# A nanobody against a bacterial dehydratase

The site posed a problem of mixed chemistry: a binder had to cover exposed isoleucines and leucines on helices while accommodating the charged lysines around them. The target was a putative bacterial pterin-4-alpha-carbinolamine dehydratase. All structures here were modeled, so every effect on binding is a prediction rather than a measurement.

Target sequence: MENKLLSSQEIQELRKSLPTWEEAEGKLVKRFKFTNFIEAFGFMTKIAIISESLSHHPEWTNIYSEVIIRLSTHDMGGITMLDYKLAKAIDAIKYE

Starting nanobody: EVQLQASGGGLVQPGGSLRLSCAASGISFSGTLTSWYRQAPGKQREVVATILPDGDTVYQDSVEGRFTISRDMAKNTVYLQMNSLKPEDTAVYFCNALDLDDDFEHYWGQGTQVTVSS

Predicted starting complex, target first:
């Protein structure tokens, strides 16, 4: 597992490939909006499956058709390469 | 029909090496999250290594630096090179593919036994 904290410069470089993710309070953050609750929950289920395959899990909030994903590595107190790789995997999920 | 066929297990002494292979048919690894899992007796199955669709990799802490997951797209095969093997690596190893483009479902190969014992 990649457990090294990323510097601000490293995060800036990696975020060039994650243009829809924000950095906020030491986390990678992305908001998703869906047509309804079932679509939002289905998306969260896909993330859960991917998270188990990476042994790395998001902090998230779901309110009806919105999902907010926050990625960080608690043991390291910030953003690591593992957070970046999970963000990439989440972006690979096809949803409409 | 998706089929995954894992091979390459065996008995090896501590410090030794093995290379596992997982050949796939009915699915292309280019659109998948592909992983190796292992299950020791009395334990839950756990993910050991994963390769992302873009070729990036993620490893369990206990194997990082010792194990390498890789793939050969021409042979539609995923490998696990296992070096510096320890008795705690003893388990049945399973390959897995998660299809991100279709039904978002796991496909499993049959297990191959790895035993590390002096």

Residues are numbered sequentially along each chain, without an antibody numbering scheme. Each round edited the best design so far, called the parent sequence.

## CDR3 and the hydrophobic patch

Round 1 made the CDR3 edits D103->N and H106->Q. Binder D103 had no steady contact, and H106 lay against target I49. Predicted affinity was higher, and this became the parent sequence. N103 still lacked a steady partner and Q106 stayed on I49, so the contacts did not explain the gain.

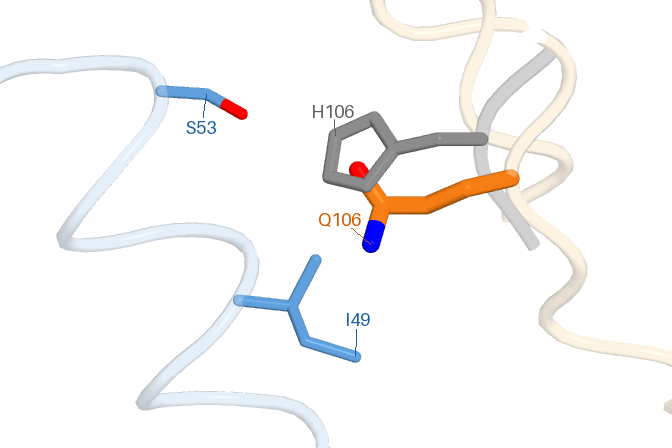
H106->Q near target I49 and S53, with the old side chain gray, the new one orange and target residues blue. Here and below, any dashes link polar atoms that lie close in one sampled model; the text goes by what most predictions agree on, which may be fewer bonds.

Round 2 paired L100->R with F104->W in CDR3. L100 had touched target I50 and shared a backbone hydrogen bond with K94; F104 had covered target K46, I49, I50 and I93. The result was a better predicted binder and was carried forward.

R100 only grazed target A92. W104 left I49 but added A89 and A92, hydrogen-bonding to the A89 backbone. The pose shifted: framework Y37 bonded to the target S53 backbone, binder L52 reached target L54, and binder D54 paired with target K85, while salt bridges to K88 disappeared. Tryptophan's larger ring and NH donor plausibly suited this patch, though neither edit was tested alone.

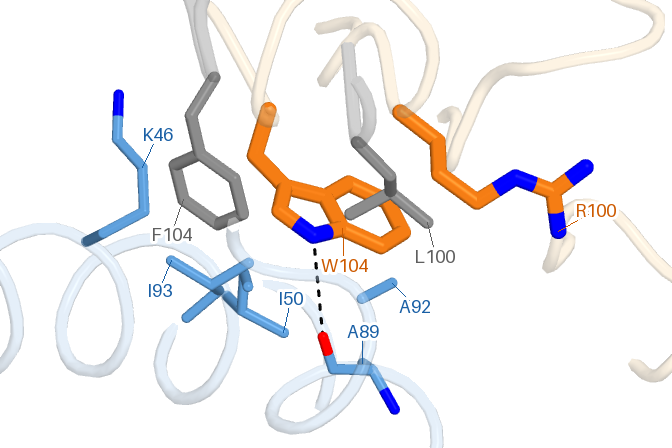
F104->W and L100->R near target K46, I50, A89, A92 and I93.

## CDR1 and CDR2 around target L54

Round 3 combined L33->M in CDR1 with N103->W. L33 had rested on target L54, while N103 by then hydrogen-bonded with target K46 and the K94 backbone. Predicted affinity was far lower. M33 touched target I50 and L54, but W103 lay on target G42 without those bonds, and binder Y37 lost its S53 backbone bond. Extra hydrophobic bulk apparently could not replace the polar contacts.

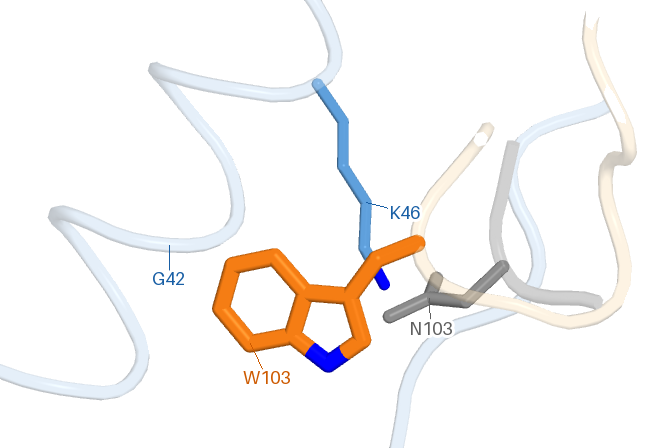
N103->W near target G42 and K46.

Round 4 tried T50->F and D54->Q in CDR2, where T50 had bonded to the target S53 backbone and D54 had paired with target K85. The variant was a much poorer predicted binder, with no reliable pose. Removing both a hydroxyl and a charge may have left CDR2 poorly anchored.

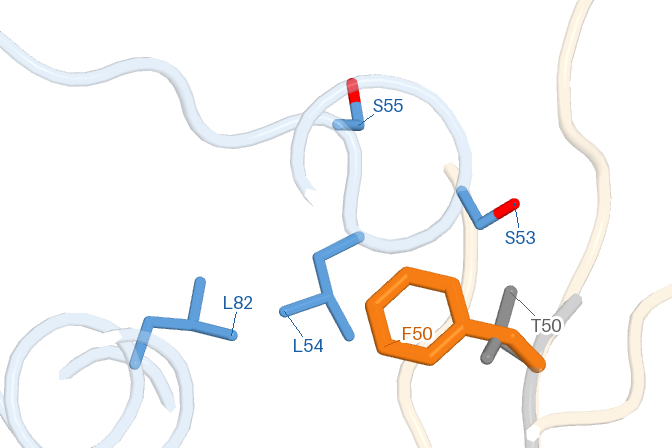
T50->F near target S53, L54, S55 and L82.

In round 5, L33->Y replaced the leucine on target L54, and T57->F changed a CDR2 residue whose backbone bonded to target M1. Predicted affinity was much lower. Y33 moved to target I50, the F57 backbone bonded to target K85, and binder Y37 let go of S53. The rings may have been too bulky for the parent's arrangement.

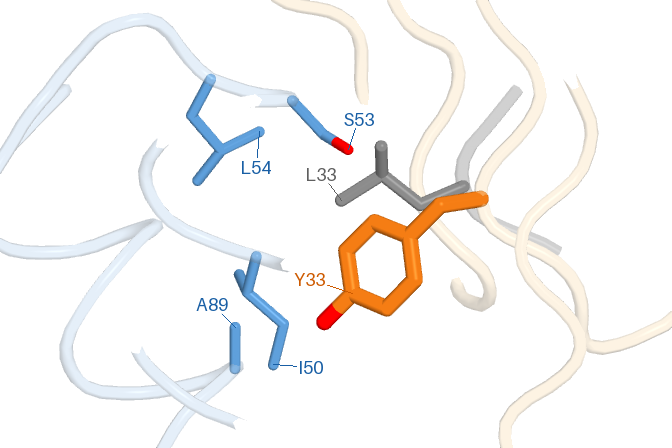
L33->Y near target I50, S53, L54 and A89.

## The loops and the lysine border

Round 6 brought R100->Y and D101->N to CDR3 residues that had only brushed target A92 and K94, respectively. This was a poorer predicted binder. Y100 packed against target I50, A92 and I93 and bonded to the A89 backbone, while N101 had no steady contact. The pose shifted, breaking the links from binder L33 to target L54 and binder Y37 to target S53, which probably outweighed the new packing.

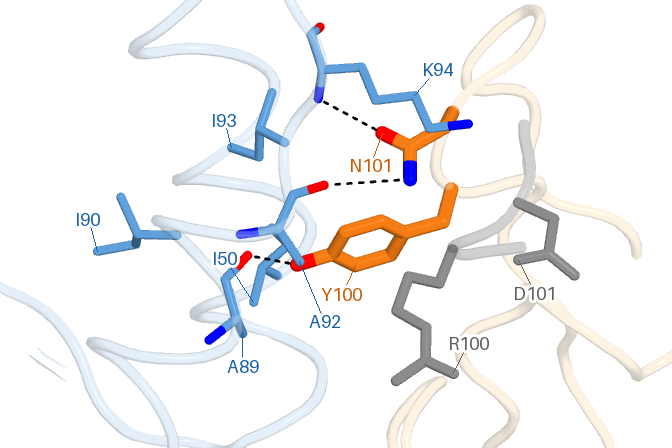
R100->Y and D101->N near target I50, A89, A92, I93 and K94.

Round 7 applied L33->S and D54->N to the residues contacting target L54 and K85, respectively. Predicted affinity fell sharply, and the placement was uncertain. Serine offers little hydrophobic surface and asparagine no charge, so either could have contributed.

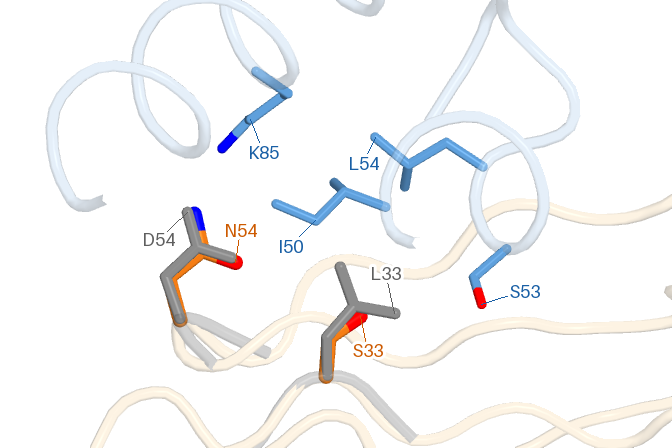
L33->S and D54->N near target I50, S53, L54 and K85.

Round 8 introduced D56->K in CDR2 and L98->K in CDR3. D56 had formed a salt bridge with target K85, and L98 had covered target I49 and I50. A far poorer predicted binder resulted, lacking a dependable pose. Likely liabilities were a positive charge facing K85 and another on the hydrophobic patch.

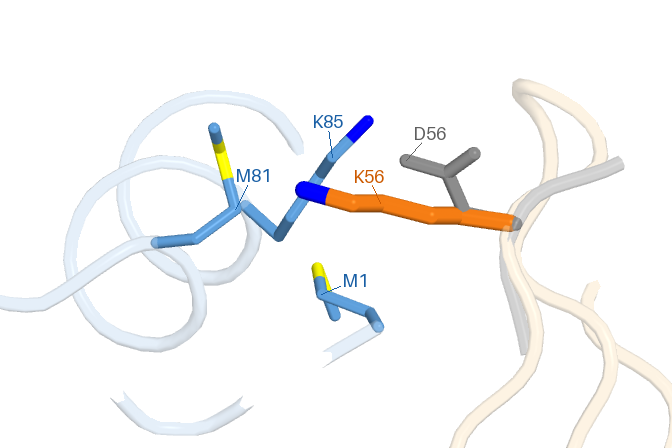
D56->K near target M1, M81 and K85.

Round 9 joined D54->G, at the salt bridge to target K85, with N103->W, at the hydrogen bonds to target K46 and K94. Predicted affinity was far lower, and the complex could not be modeled with confidence. Polar anchors in two loops may have been lost together.

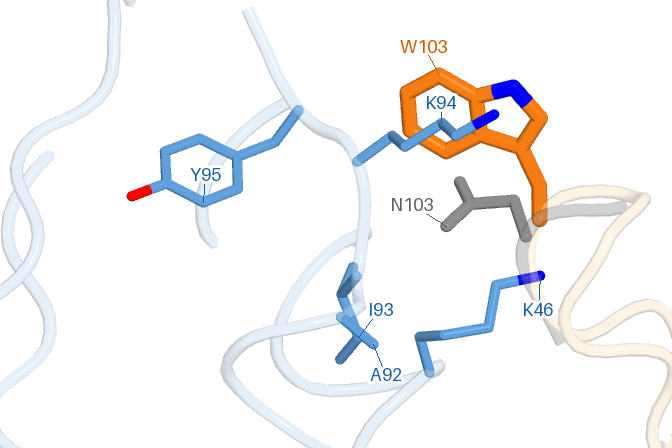
N103->W near target K46, A92, I93 and K94.

Round 10 tested T50->I and L98->M. T50 had bonded to the target S53 backbone, and L98 had sat on target I49 and I50. The pair gave a much poorer predicted binder with no trustworthy pose. Isoleucine lacks threonine's hydroxyl, and methionine's flexibility may have loosened the packing.

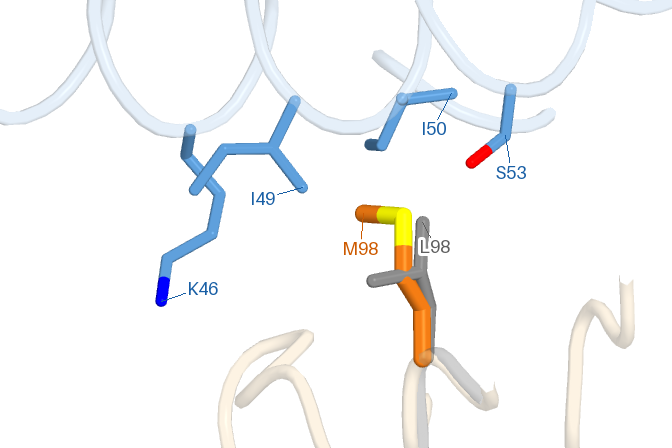
L98->M near target K46, I49, I50 and S53.

Round 11 made L52->Y in CDR2, where leucine had touched target L54 and K85, and Q106->E, beside target I49. Predicted affinity dropped steeply, with the pose unresolved. Crowding by tyrosine or a charge against isoleucine could have been responsible.

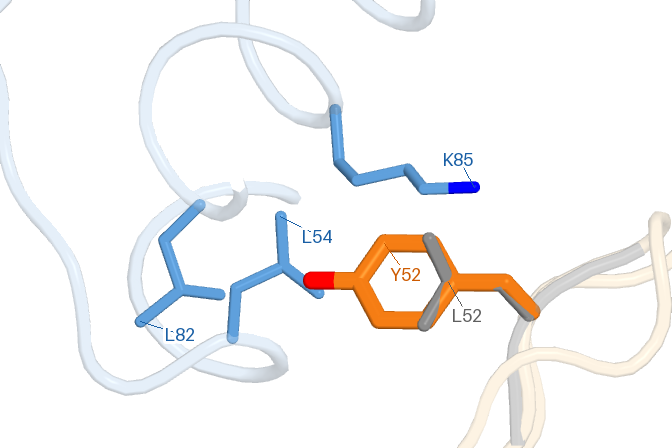
L52->Y near target L54, L82 and K85.

## CDR3 over target I49, I50 and A89

Round 12 combined R100->D with W104->F. R100 had skimmed target A92; W104 had spanned target K46, I50, A89, A92 and I93. The variant was a far poorer predicted binder. D100 hardly reached target K94, and F104 resumed its original contacts without the A89 bond. The pose shifted and the salt bridges to target K88 returned, consistent with tryptophan having helped set the parent's orientation.

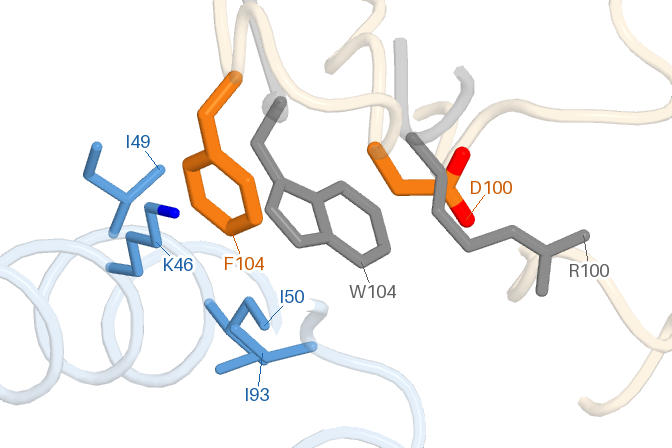
W104->F and R100->D near target K46, I49, I50 and I93.

Round 13 paired L98->F, over target I49 and I50, with D101->E, at the fringe of target K94. Predicted affinity was much lower. F98 kept only I49, and E101 had no steady partner. In the shifted pose, binder L33 left target L54 and binder Y37 left target S53, suggesting that the ring fitted less well than leucine.

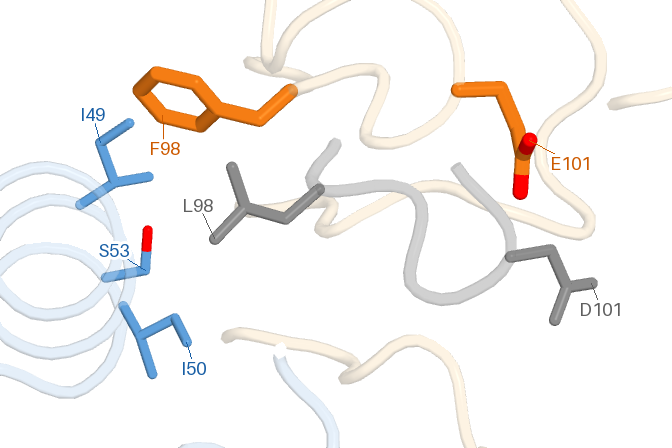
L98->F and D101->E near target I49, I50 and S53.

Round 14 made L98->S and W104->L, changing both residues that covered target I50. This too was a much poorer predicted binder. S98 scarcely met target I49, while L104 touched K46, I49 and I50 but missed A89, A92 and I93. The pose moved, probably because the smaller side chains underfilled the patch.

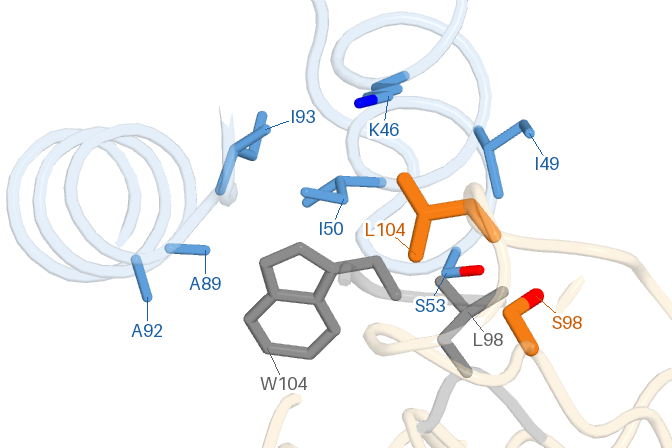
W104->L and L98->S near target I49, I50, A89, A92 and I93.

Round 15 tried L98->Y and D101->S, again at residues on target I49 and I50 and near target K94. Predicted affinity fell a long way. Y98 held only I49, S101 made no steady contact, and the pose shifted much as in round 13. The repetition pointed to a mismatch for aromatics at 98, although 101 changed both times.

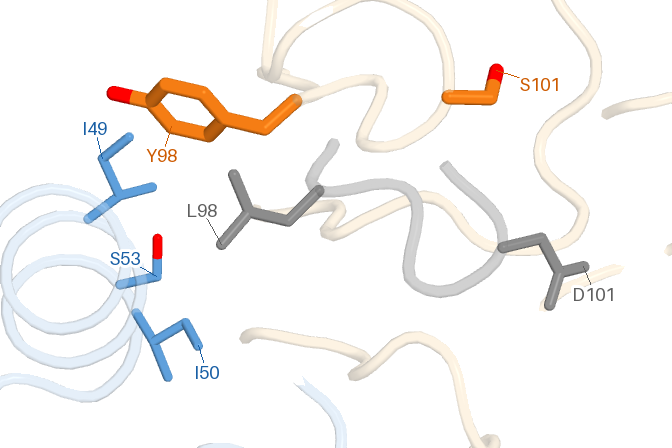
L98->Y and D101->S near target I49, I50 and S53.

Round 16 coupled V58->L with W104->F. V58 in CDR2 had lightly touched target M1, L54 and L82, and W104 had filled the patch beside target A89. The outcome was a far poorer predicted binder whose pose remained in doubt. Phenylalanine could not supply the A89 hydrogen bond, and leucine's share in the loss was unclear.

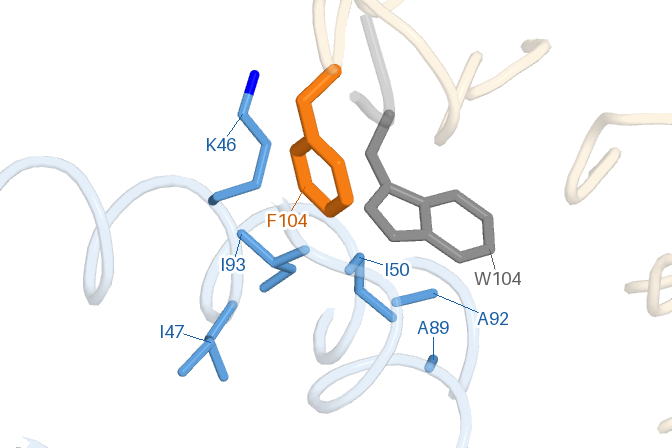
W104->F near target K46, I50, A89, A92 and I93.

## CDR2 at target S53

Round 17 made T50->N and N103->D. T50 had bonded to the target S53 backbone, and N103 to target K46 and K94. Predicted affinity was far lower. N50 kept its bond and touched target L54, while D103 formed a salt bridge with K46 but lost K94. Framework Y37 and V47 both left target S53, a loss the new ion pair apparently did not offset.

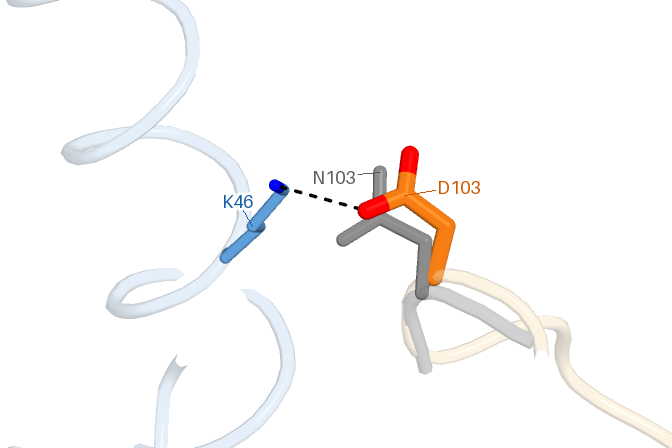
N103->D near target K46.

Round 18 applied T50->P and D56->Y to the partners of target S53 and K85. It yielded a much poorer predicted binder without a credible pose. Proline cannot donate a hydrogen bond and tyrosine cannot form the salt bridge, either of which may have mattered.

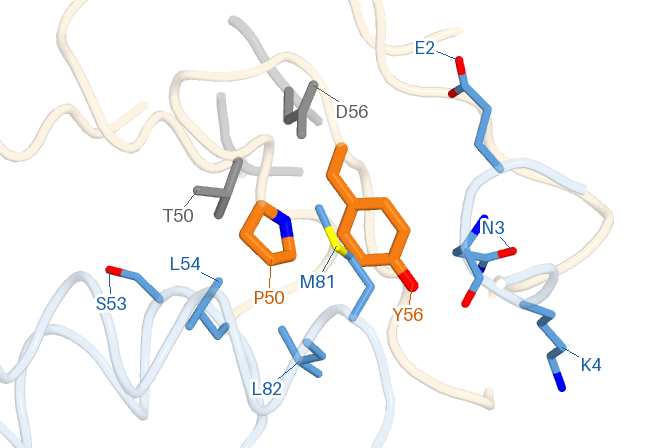
D56->Y and T50->P near target S53, L54, M81 and L82.

## What the interface asked for

The best design came from round 2 and carried L100->R, D103->N, F104->W and H106->Q. It was a far better predicted binder than the start, with a confidently modeled interface.

Final sequence: EVQLQASGGGLVQPGGSLRLSCAASGISFSGTLTSWYRQAPGKQREVVATILPDGDTVYQDSVEGRFTISRDMAKNTVYLQMNSLKPEDTAVYFCNALDRDDNWEQYWGQGTQVTVSS

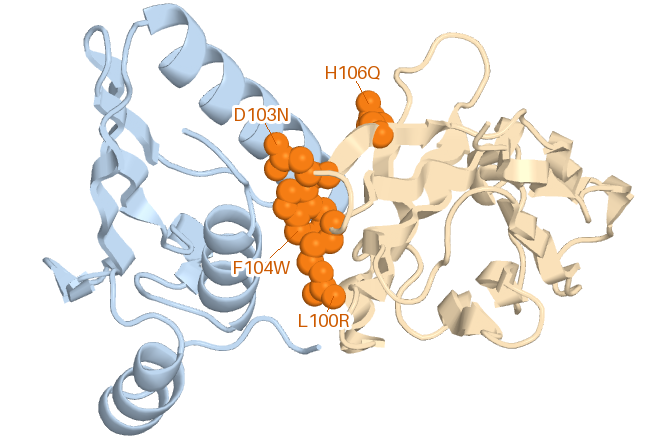
The final complex, with the target pale blue, the binder pale orange and side chains that differ from the start as orange spheres.

Because edits always came in pairs, preferences at single positions remained inferences. The predictions favored tryptophan at binder 104, covering target I50, A89, A92 and I93 while bonding to the A89 backbone. They favored leucines at binder 98, over target I49 and I50, and at 33 and 52, against target L54. For polar contacts, they favored binder T50 and Y37 at target S53, aspartates at binder 54 and 56 facing target K85, and neutral N103 between target K46 and K94.

The predictions disfavored resizing those leucines, removing the charges facing K85, and replacing W104 with something smaller. New contacts, including salt bridges to target K88, did not compensate for disturbing this arrangement: every poorer variant with a reliable pose had lost the bond from binder Y37 to the target S53 backbone.